Student: The target is a bacterial ester cyclase: MTGERNKQIVARFYEQAINDRDLEAVDRYLSEGFVHNGEPRGRAGQRAAIALFLDAFPDLGHTIAFSLAEDDLVAARQGWEGTHAGSFLGVAPTGKRVSFTSTAVLRIEAGQIAEVWDEADMLSVLAQVGALKLGGGSGGKA

The starting minibinder is: MSEKIEKLIEELLELAEKKMNPESARRFVSAILKEVEEEDDEEVAIKILKKAQEIAKEYKKYAI

Folding the sequences together gives this model.
């Protein structure tokens, strides 16, 4: 079934690229013209962006809480965890353990991931490592 | 409010709008402006704003 195949493509990409630390998965699973949040990164651009995350959190782990598929789209609710052991957004490593989530919608084309719309909670990570104070002020939500 | 602080805030707003998704930009800017408003020392407020600008500039480089 196309939907199940597409969900497997997405799950295998994240398992290999993140949990296995195998950035060659970018070449296996992403299209050459890969687009991230409207930005045409290509394979090289996305590989570099993932590498920055893995440099900051060398033990980064990924899970899929659930996914849905319809036509050529997969929506995935994702969990992440790791130790802040390298520079992240200019913040020197703190040694703190972080846990955060993301939601992605991915478009599959010709058996490869052609585009992703991703909303990772990076502000929560900054708060957990002490680089940003979220919700700490009176009335603090916008 | 000093002209220098106002300029740094304007630059931060532009960077956040350009480099961050709308929800993250609102949350980030709100948190930074609150820290700046609570800070009595202008030089510390400037450091907060400059650090925030660097975070905003780098935000899109990270993707997973």

All structures and binding effects here are predictions from modelled interfaces, not measurements.

What does Lys60Gln + Tyr62Leu do to the binder?

Tutor: It is predicted to diminish binding sharply. Gln60 keeps the backbone hydrogen bond to target Arg41. Leu62 still meets target Phe53, Phe88 and Leu89 and adds Met122, but loses tyrosine's contact with Leu52 and hydrogen bond to the Leu89 backbone. The missing ring and hydroxyl are plausible causes.

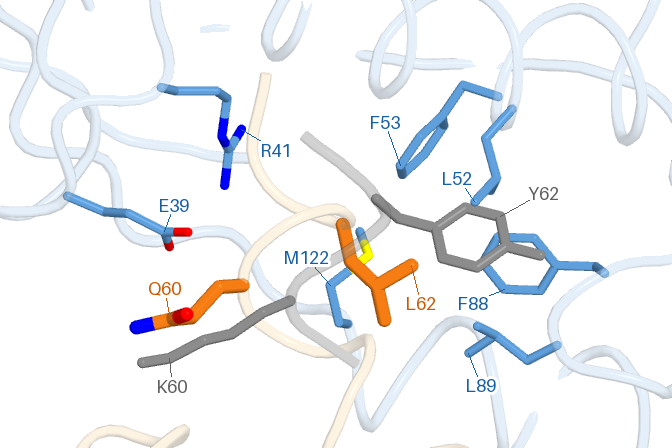
Lys60Gln + Tyr62Leu near target Arg41, Phe53 and Leu89, with old side chains gray, new ones orange and target residues blue. Throughout, dashed lines are the polar contacts of just the one model drawn; the description keeps to bonds found in a majority of the models.

Student: What about Phe28Met + Glu58Trp + Tyr59Val?

Tutor: Predicted binding drops steeply, and no reliable bound arrangement emerges. In the parent sequence, Phe28 covers target Leu123 and Leu132, Glu58 touches Leu89, and Tyr59 meets Leu89 and Met122. Removing both aromatic rings may leave these nonpolar residues poorly covered.

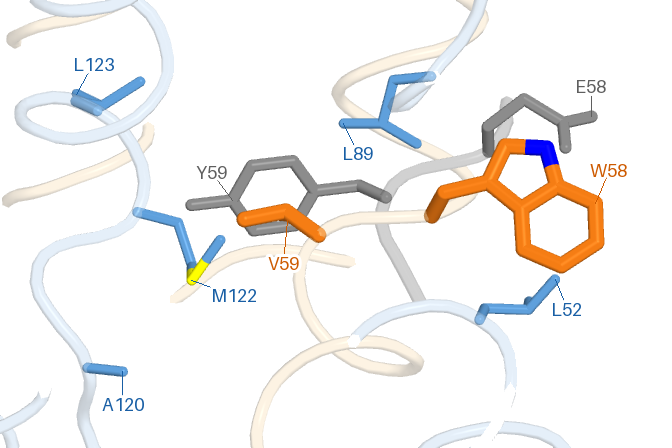
Glu58Trp and Tyr59Val near target Leu89 and Met122.

Student: And Arg27Val + Glu58Asp + Tyr59Asn?

Tutor: This variant is predicted to diminish binding greatly, with its placement uncertain. All three side chains shorten, so they may fall short of target Leu123, Leu89 and Met122, which the originals rest against.

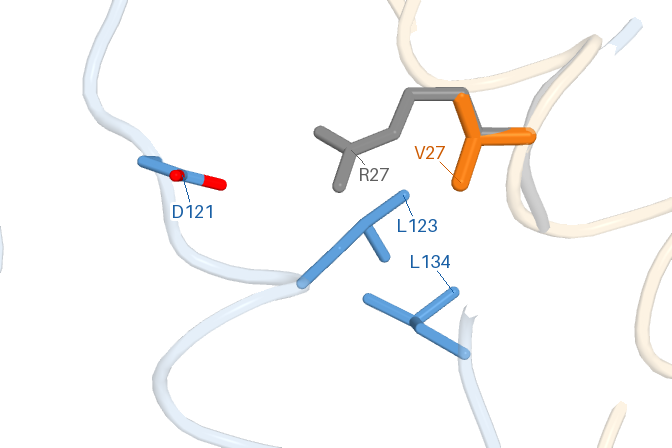
Arg27Val, overlaid on the parent's pose, near target Asp121 and Leu123.

Student: How does Asn21Asp + Tyr59Glu fare?

Tutor: Modelled binding falls heavily, without a dependable pose. Asn21, in a binder loop, hydrogen-bonds to target Glu119, which aspartate could repel. Glu59 would also bring charge to the greasy patch that tyrosine covers.

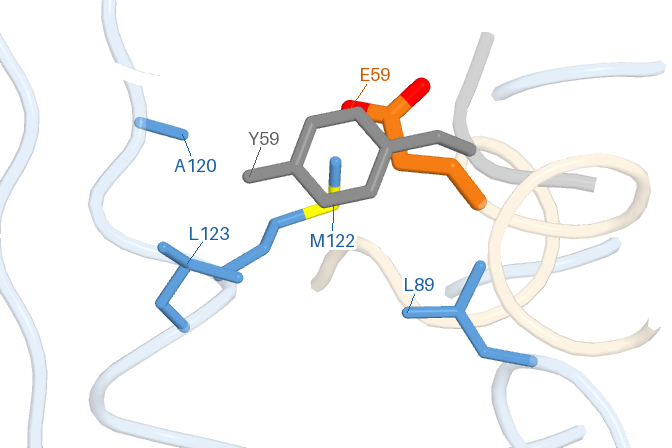
Tyr59Glu, overlaid on the parent's pose, near target Leu89 and Met122.

Student: What happens with Ile5Thr + Glu35Met + Lys61Glu?

Tutor: Predicted binding is essentially unchanged, so the parent sequence stays. Position 5 makes no lasting target contact. The binder shifts, with Met35 lying against target Leu132 and Lys133 and Glu61 bonding backbone to backbone with target Ala120. Some contacts with target Leu89 and Arg41 disappear, perhaps cancelling those gains.

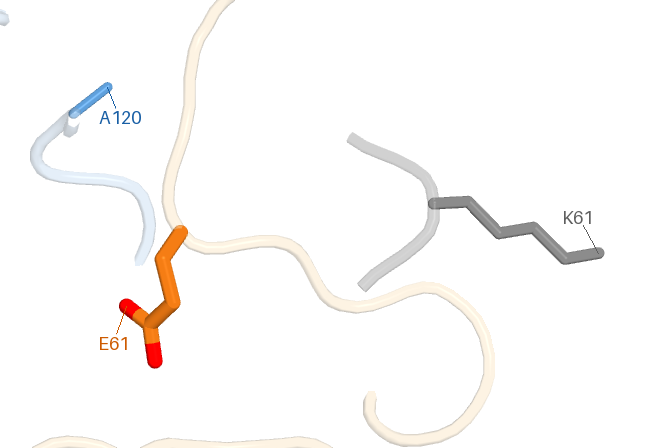
Lys61Glu near target Ala120, with the old binder overlaid on the new pose.

Student: What about Glu54Arg + Glu58Leu?

Tutor: The pair is predicted to boost binding and becomes the parent sequence. Both sit in the binder's third helix. Arg54 reaches target Gly90, where glutamate had no stable contact, and Leu58 offers target Leu89 a nonpolar partner in place of an acid, probably a better match. Binder Tyr62 now hydrogen-bonds to the target's Ser87 backbone instead of Leu89's, and the Ala63 backbone bonds to target His36 and Arg41.

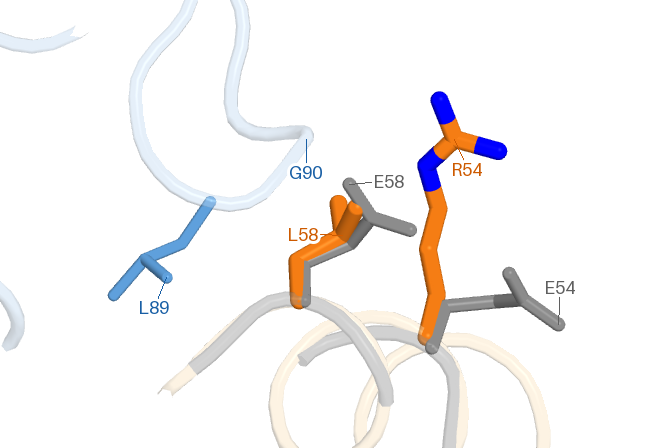
Glu54Arg + Glu58Leu beside target Leu89 and Gly90.

Student: And Asn21Trp + Tyr59Met?

Tutor: That is predicted to diminish binding. Trp21 trades the hydrogen bond to target Glu119 for contact with His36 and Asn37. Met59 keeps target Met122 and adds Leu89, but the Arg54 contact and Ala63's bond to target His36 go. The lost hydrogen bonds may outweigh the new packing.

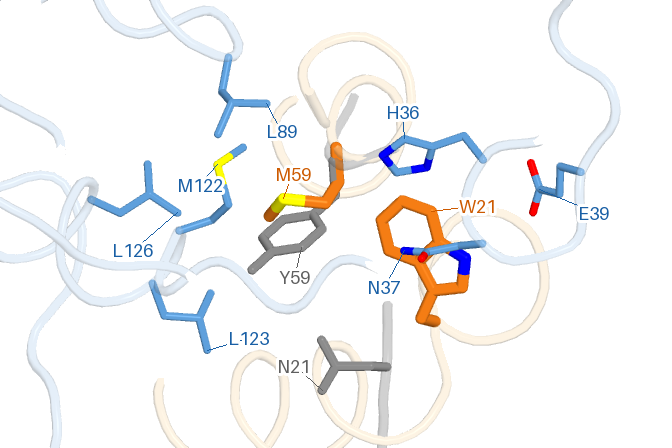
Asn21Trp + Tyr59Met near target His36, Asn37, Leu89 and Met122.

Student: What does Lys34His + Ile55Gly + Lys60Ala do?

Tutor: A large loss of binding is predicted, with no trustworthy complex. Lys34 has no persistent target contact, and Lys60 bonds to target Arg41 through its backbone. That makes Gly55 the likeliest cause: it removes isoleucine's packing against target Leu89 and Leu126 and could loosen the helix.

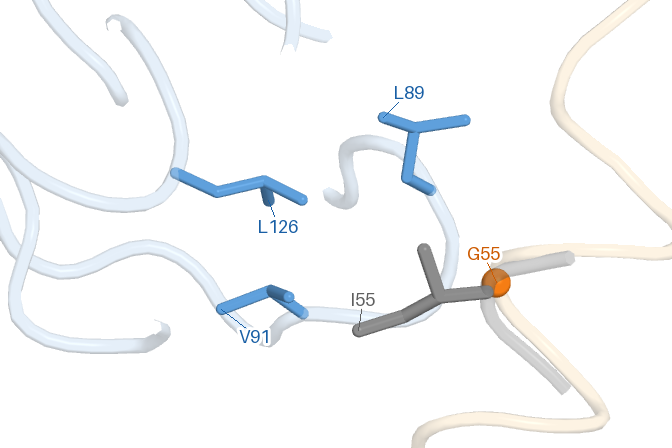
Ile55Gly near target Leu89, Val91 and Leu126.

Student: How about Arg54Asn + Lys61Trp?

Tutor: Expected binding weakens. The shorter Asn54 only grazes target Gly90, and Trp61, despite its bulk, merely brushes target Leu52, where lysine lies snugly. Binder Tyr62 also loses its bond to target Ser87.

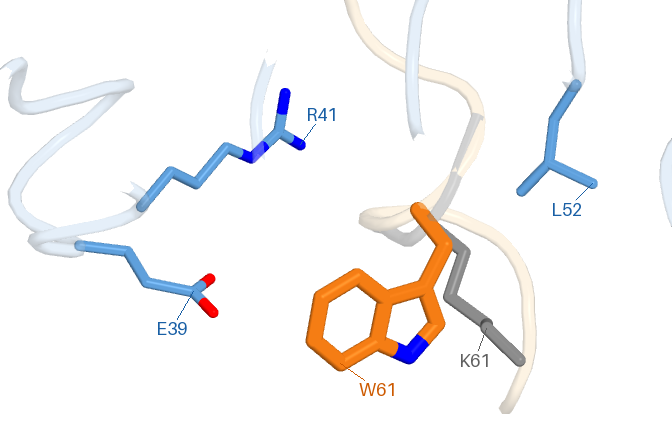
Lys61Trp near target Glu39, Arg41 and Leu52.

Student: And Ala31Tyr + Lys51Phe?

Tutor: They are predicted to diminish binding markedly. Tyr31, in the second helix, extends beyond target Leu132 to Lys133 and Leu134, hydrogen-bonding to the Lys133 backbone, while Phe51 gains target Val91. Yet binder Ile32, Arg54 and Tyr62 lose target Leu132, Gly90 and Phe53, respectively. The added bulk may disturb the fit elsewhere.

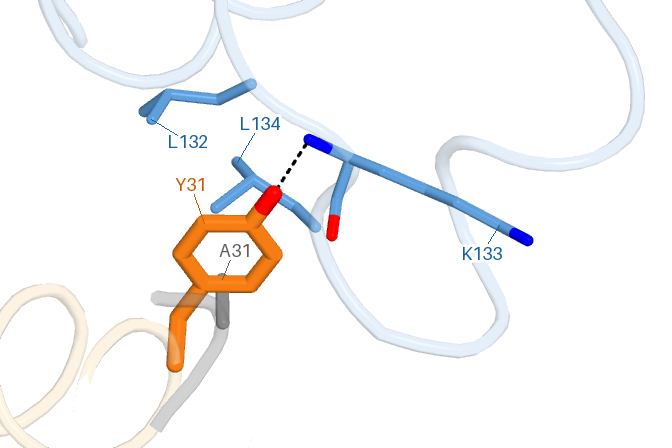
Ala31Tyr near target Leu132, Lys133 and Leu134.

Student: What about Asn21Tyr + Ala31Tyr + Tyr62Ser?

Tutor: Binding is predicted to be far weaker. Tyr21 touches target Asn37 instead of bonding to Glu119, and Tyr31 again adds Leu134. Little Ser62 retains only target Leu89, giving up Leu52, Phe53, Phe88 and the Ser87 bond. This again suggests that position 62 needs its ring.

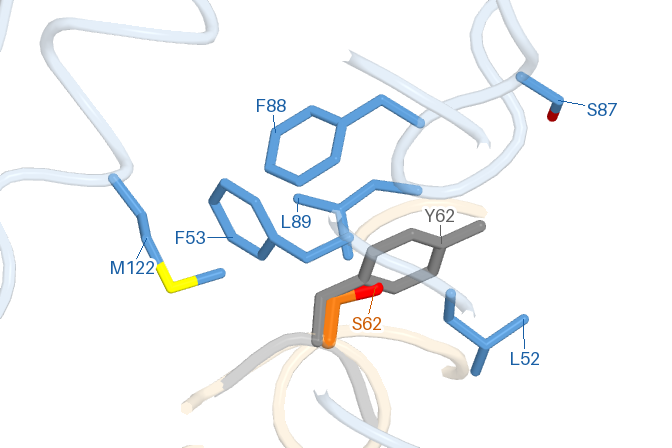
Tyr62Ser near target Leu52, Phe53, Phe88 and Leu89.

Student: How does Ser24Asp + Phe28Lys fare?

Tutor: It is predicted to diminish binding severely, and no convincing pose appears. Ser24 skims target Leu123, and Phe28 lies against Leu123 and Leu132. Charged groups are costly to bury against leucines, which could explain the loss.

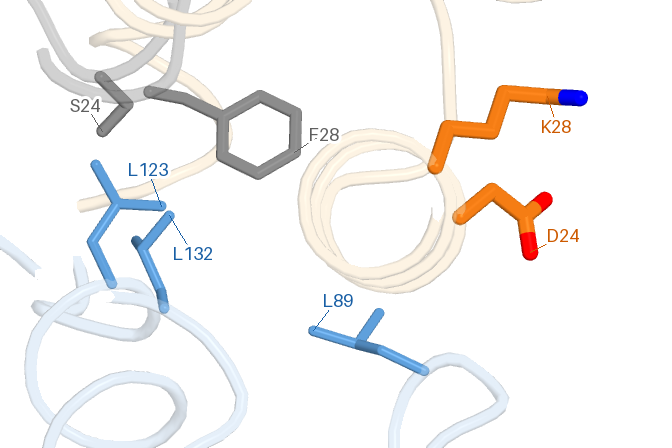
Ser24Asp + Phe28Lys, overlaid on the parent's pose, near target Leu123 and Leu132.

Student: And Ser24Trp + Ala63Gln + Ile64Trp?

Tutor: Predicted binding declines sharply. Trp24 gains packing on target Met122 and Leu123, but binder Tyr59 loses Met122. Gln63 keeps the backbone bond to target Arg41 but not His36. At the binder's tip, Trp64 retains target Ile50, Phe53 and Trp80, adds Tyr14 and Ile18, loses Ala49, and moves its backbone bond from Gln46 to His36. Either tryptophan may be too bulky, though the contacts do not settle it.

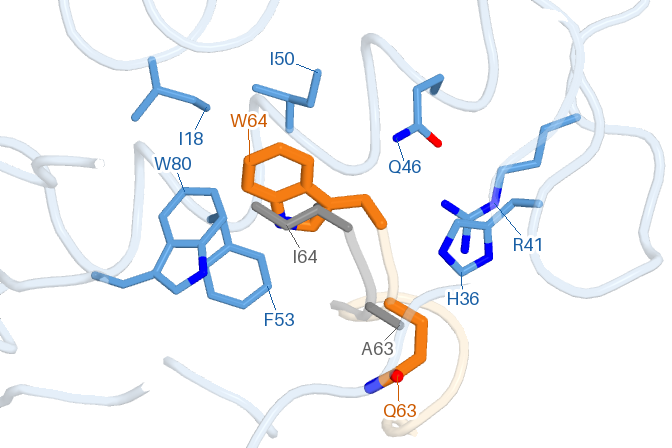
Ala63Gln and Ile64Trp near target Arg41, Ile50, Phe53 and Trp80.

Student: What does Leu58Tyr + Ile64His do?

Tutor: Modelled binding is much weaker. Tyr58 scarcely reaches target Leu89, which leucine fits against. His64 keeps target Phe53 and Trp80 and gains Ala120 and a hydrogen bond to Asp118, but loses Ala49, Ile50 and the Gln46 bond. Both sites seem to prefer branched, nonpolar side chains.

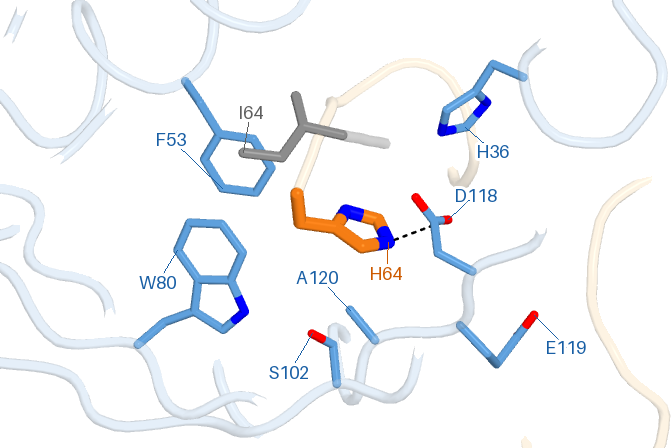
Ile64His near target Phe53, Trp80 and Asp118.

Student: What about Arg54Phe + Lys61Ile?

Tutor: This variant is predicted to diminish binding. Both new side chains keep their target partners, Gly90 and Leu52, so direct contacts explain little. The cost may lie nearby: Ala63 loses its backbone bonds to target His36 and Arg41, and Tyr62 switches its bond from target Ser87 back to Leu89.

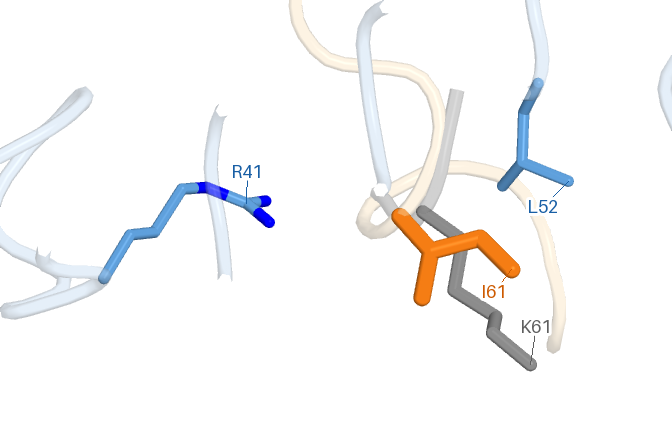
Lys61Ile near target Arg41 and Leu52.

Student: And Arg27Ile + Ile55Phe + Lys61Tyr?

Tutor: Predicted binding suffers greatly. Ile27 still touches target Leu123 but cannot form arginine's salt bridge with Asp121. Phe55 adds target Met122 and Leu123, while Tyr61 leaves Leu52 for Glu39, Arg41 and Ala49. Binder Tyr62 and Ala63 lose their bonds to target Ser87 and Arg41, so the larger rings may displace the binder's tail.

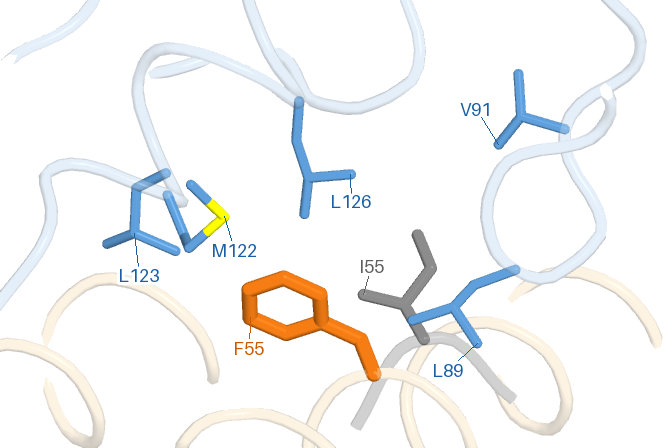
Ile55Phe near target Leu89, Met122, Leu123 and Leu126.

Student: How does Ser24Thr + Tyr59Trp + Ala63Gln fare?

Tutor: It is predicted to boost binding, and all three replacements are kept. Thr24 rests on target Leu123, which serine only skims. Trp59 spans target Leu89, Met122, Leu123 and Leu126, whereas tyrosine meets just Met122. Gln63 drops the bond to target His36, keeps that to Arg41 and adds contact with Met122. Fuller coverage of this nonpolar patch probably helps, though no single replacement can be credited.

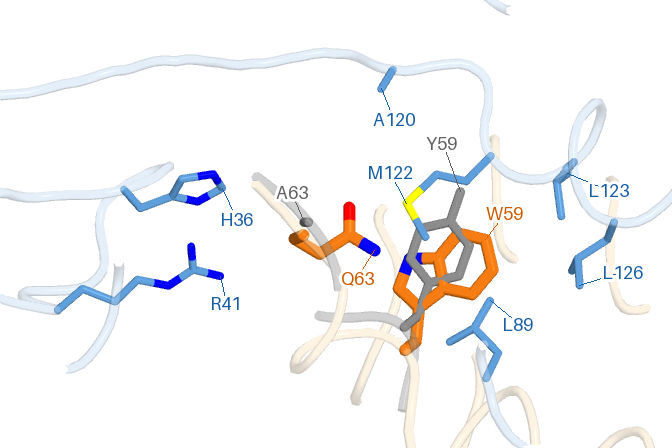
Tyr59Trp and Ala63Gln near target Arg41, Leu89, Met122, Leu123 and Leu126.

Student: Which design is best overall?

Tutor: That one, carrying Ser24Thr + Glu54Arg + Glu58Leu + Tyr59Trp + Ala63Gln. It is predicted to bind far better than the starting design, with a confidently modelled interface.

Its sequence is: MSEKIEKLIEELLELAEKKMNPETARRFVSAILKEVEEEDDEEVAIKILKKAQRIAKLWKKYQI

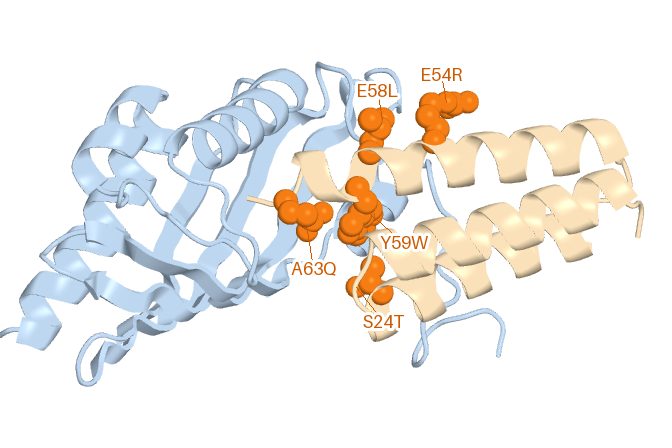
The final complex, with the target pale blue, the binder pale orange and side chains that differ from the start as orange spheres.

Student: What does this target want from a binder?

Tutor: The predictions favor close nonpolar coverage of the target's Leu89, Met122, Leu123, Leu126 and Leu132. The binder supplies it with aromatic Phe28 and Trp59, aliphatic Ile32, Ile55 and Leu58, and small Thr24 and Ala31. Tyr62 provides a ring for target Leu52, Phe53 and Phe88 and a hydrogen bond to Ser87, while Ile64 fits against target Ala49, Ile50, Phe53 and Trp80. Around the edge, they favor long, charged side chains at binder positions 27, 54 and 61, and backbone bonds from the binder's tail to target Arg41 and Gln46.

They disfavor charge at binder positions 24, 28 and 59, smaller side chains at 55, 59 and 62, and bulky rings at 31, 55, 58, 61 and 64, although these lessons all come from combined replacements. Extra contacts alone are no guide, since several variants gain them and still lose predicted binding.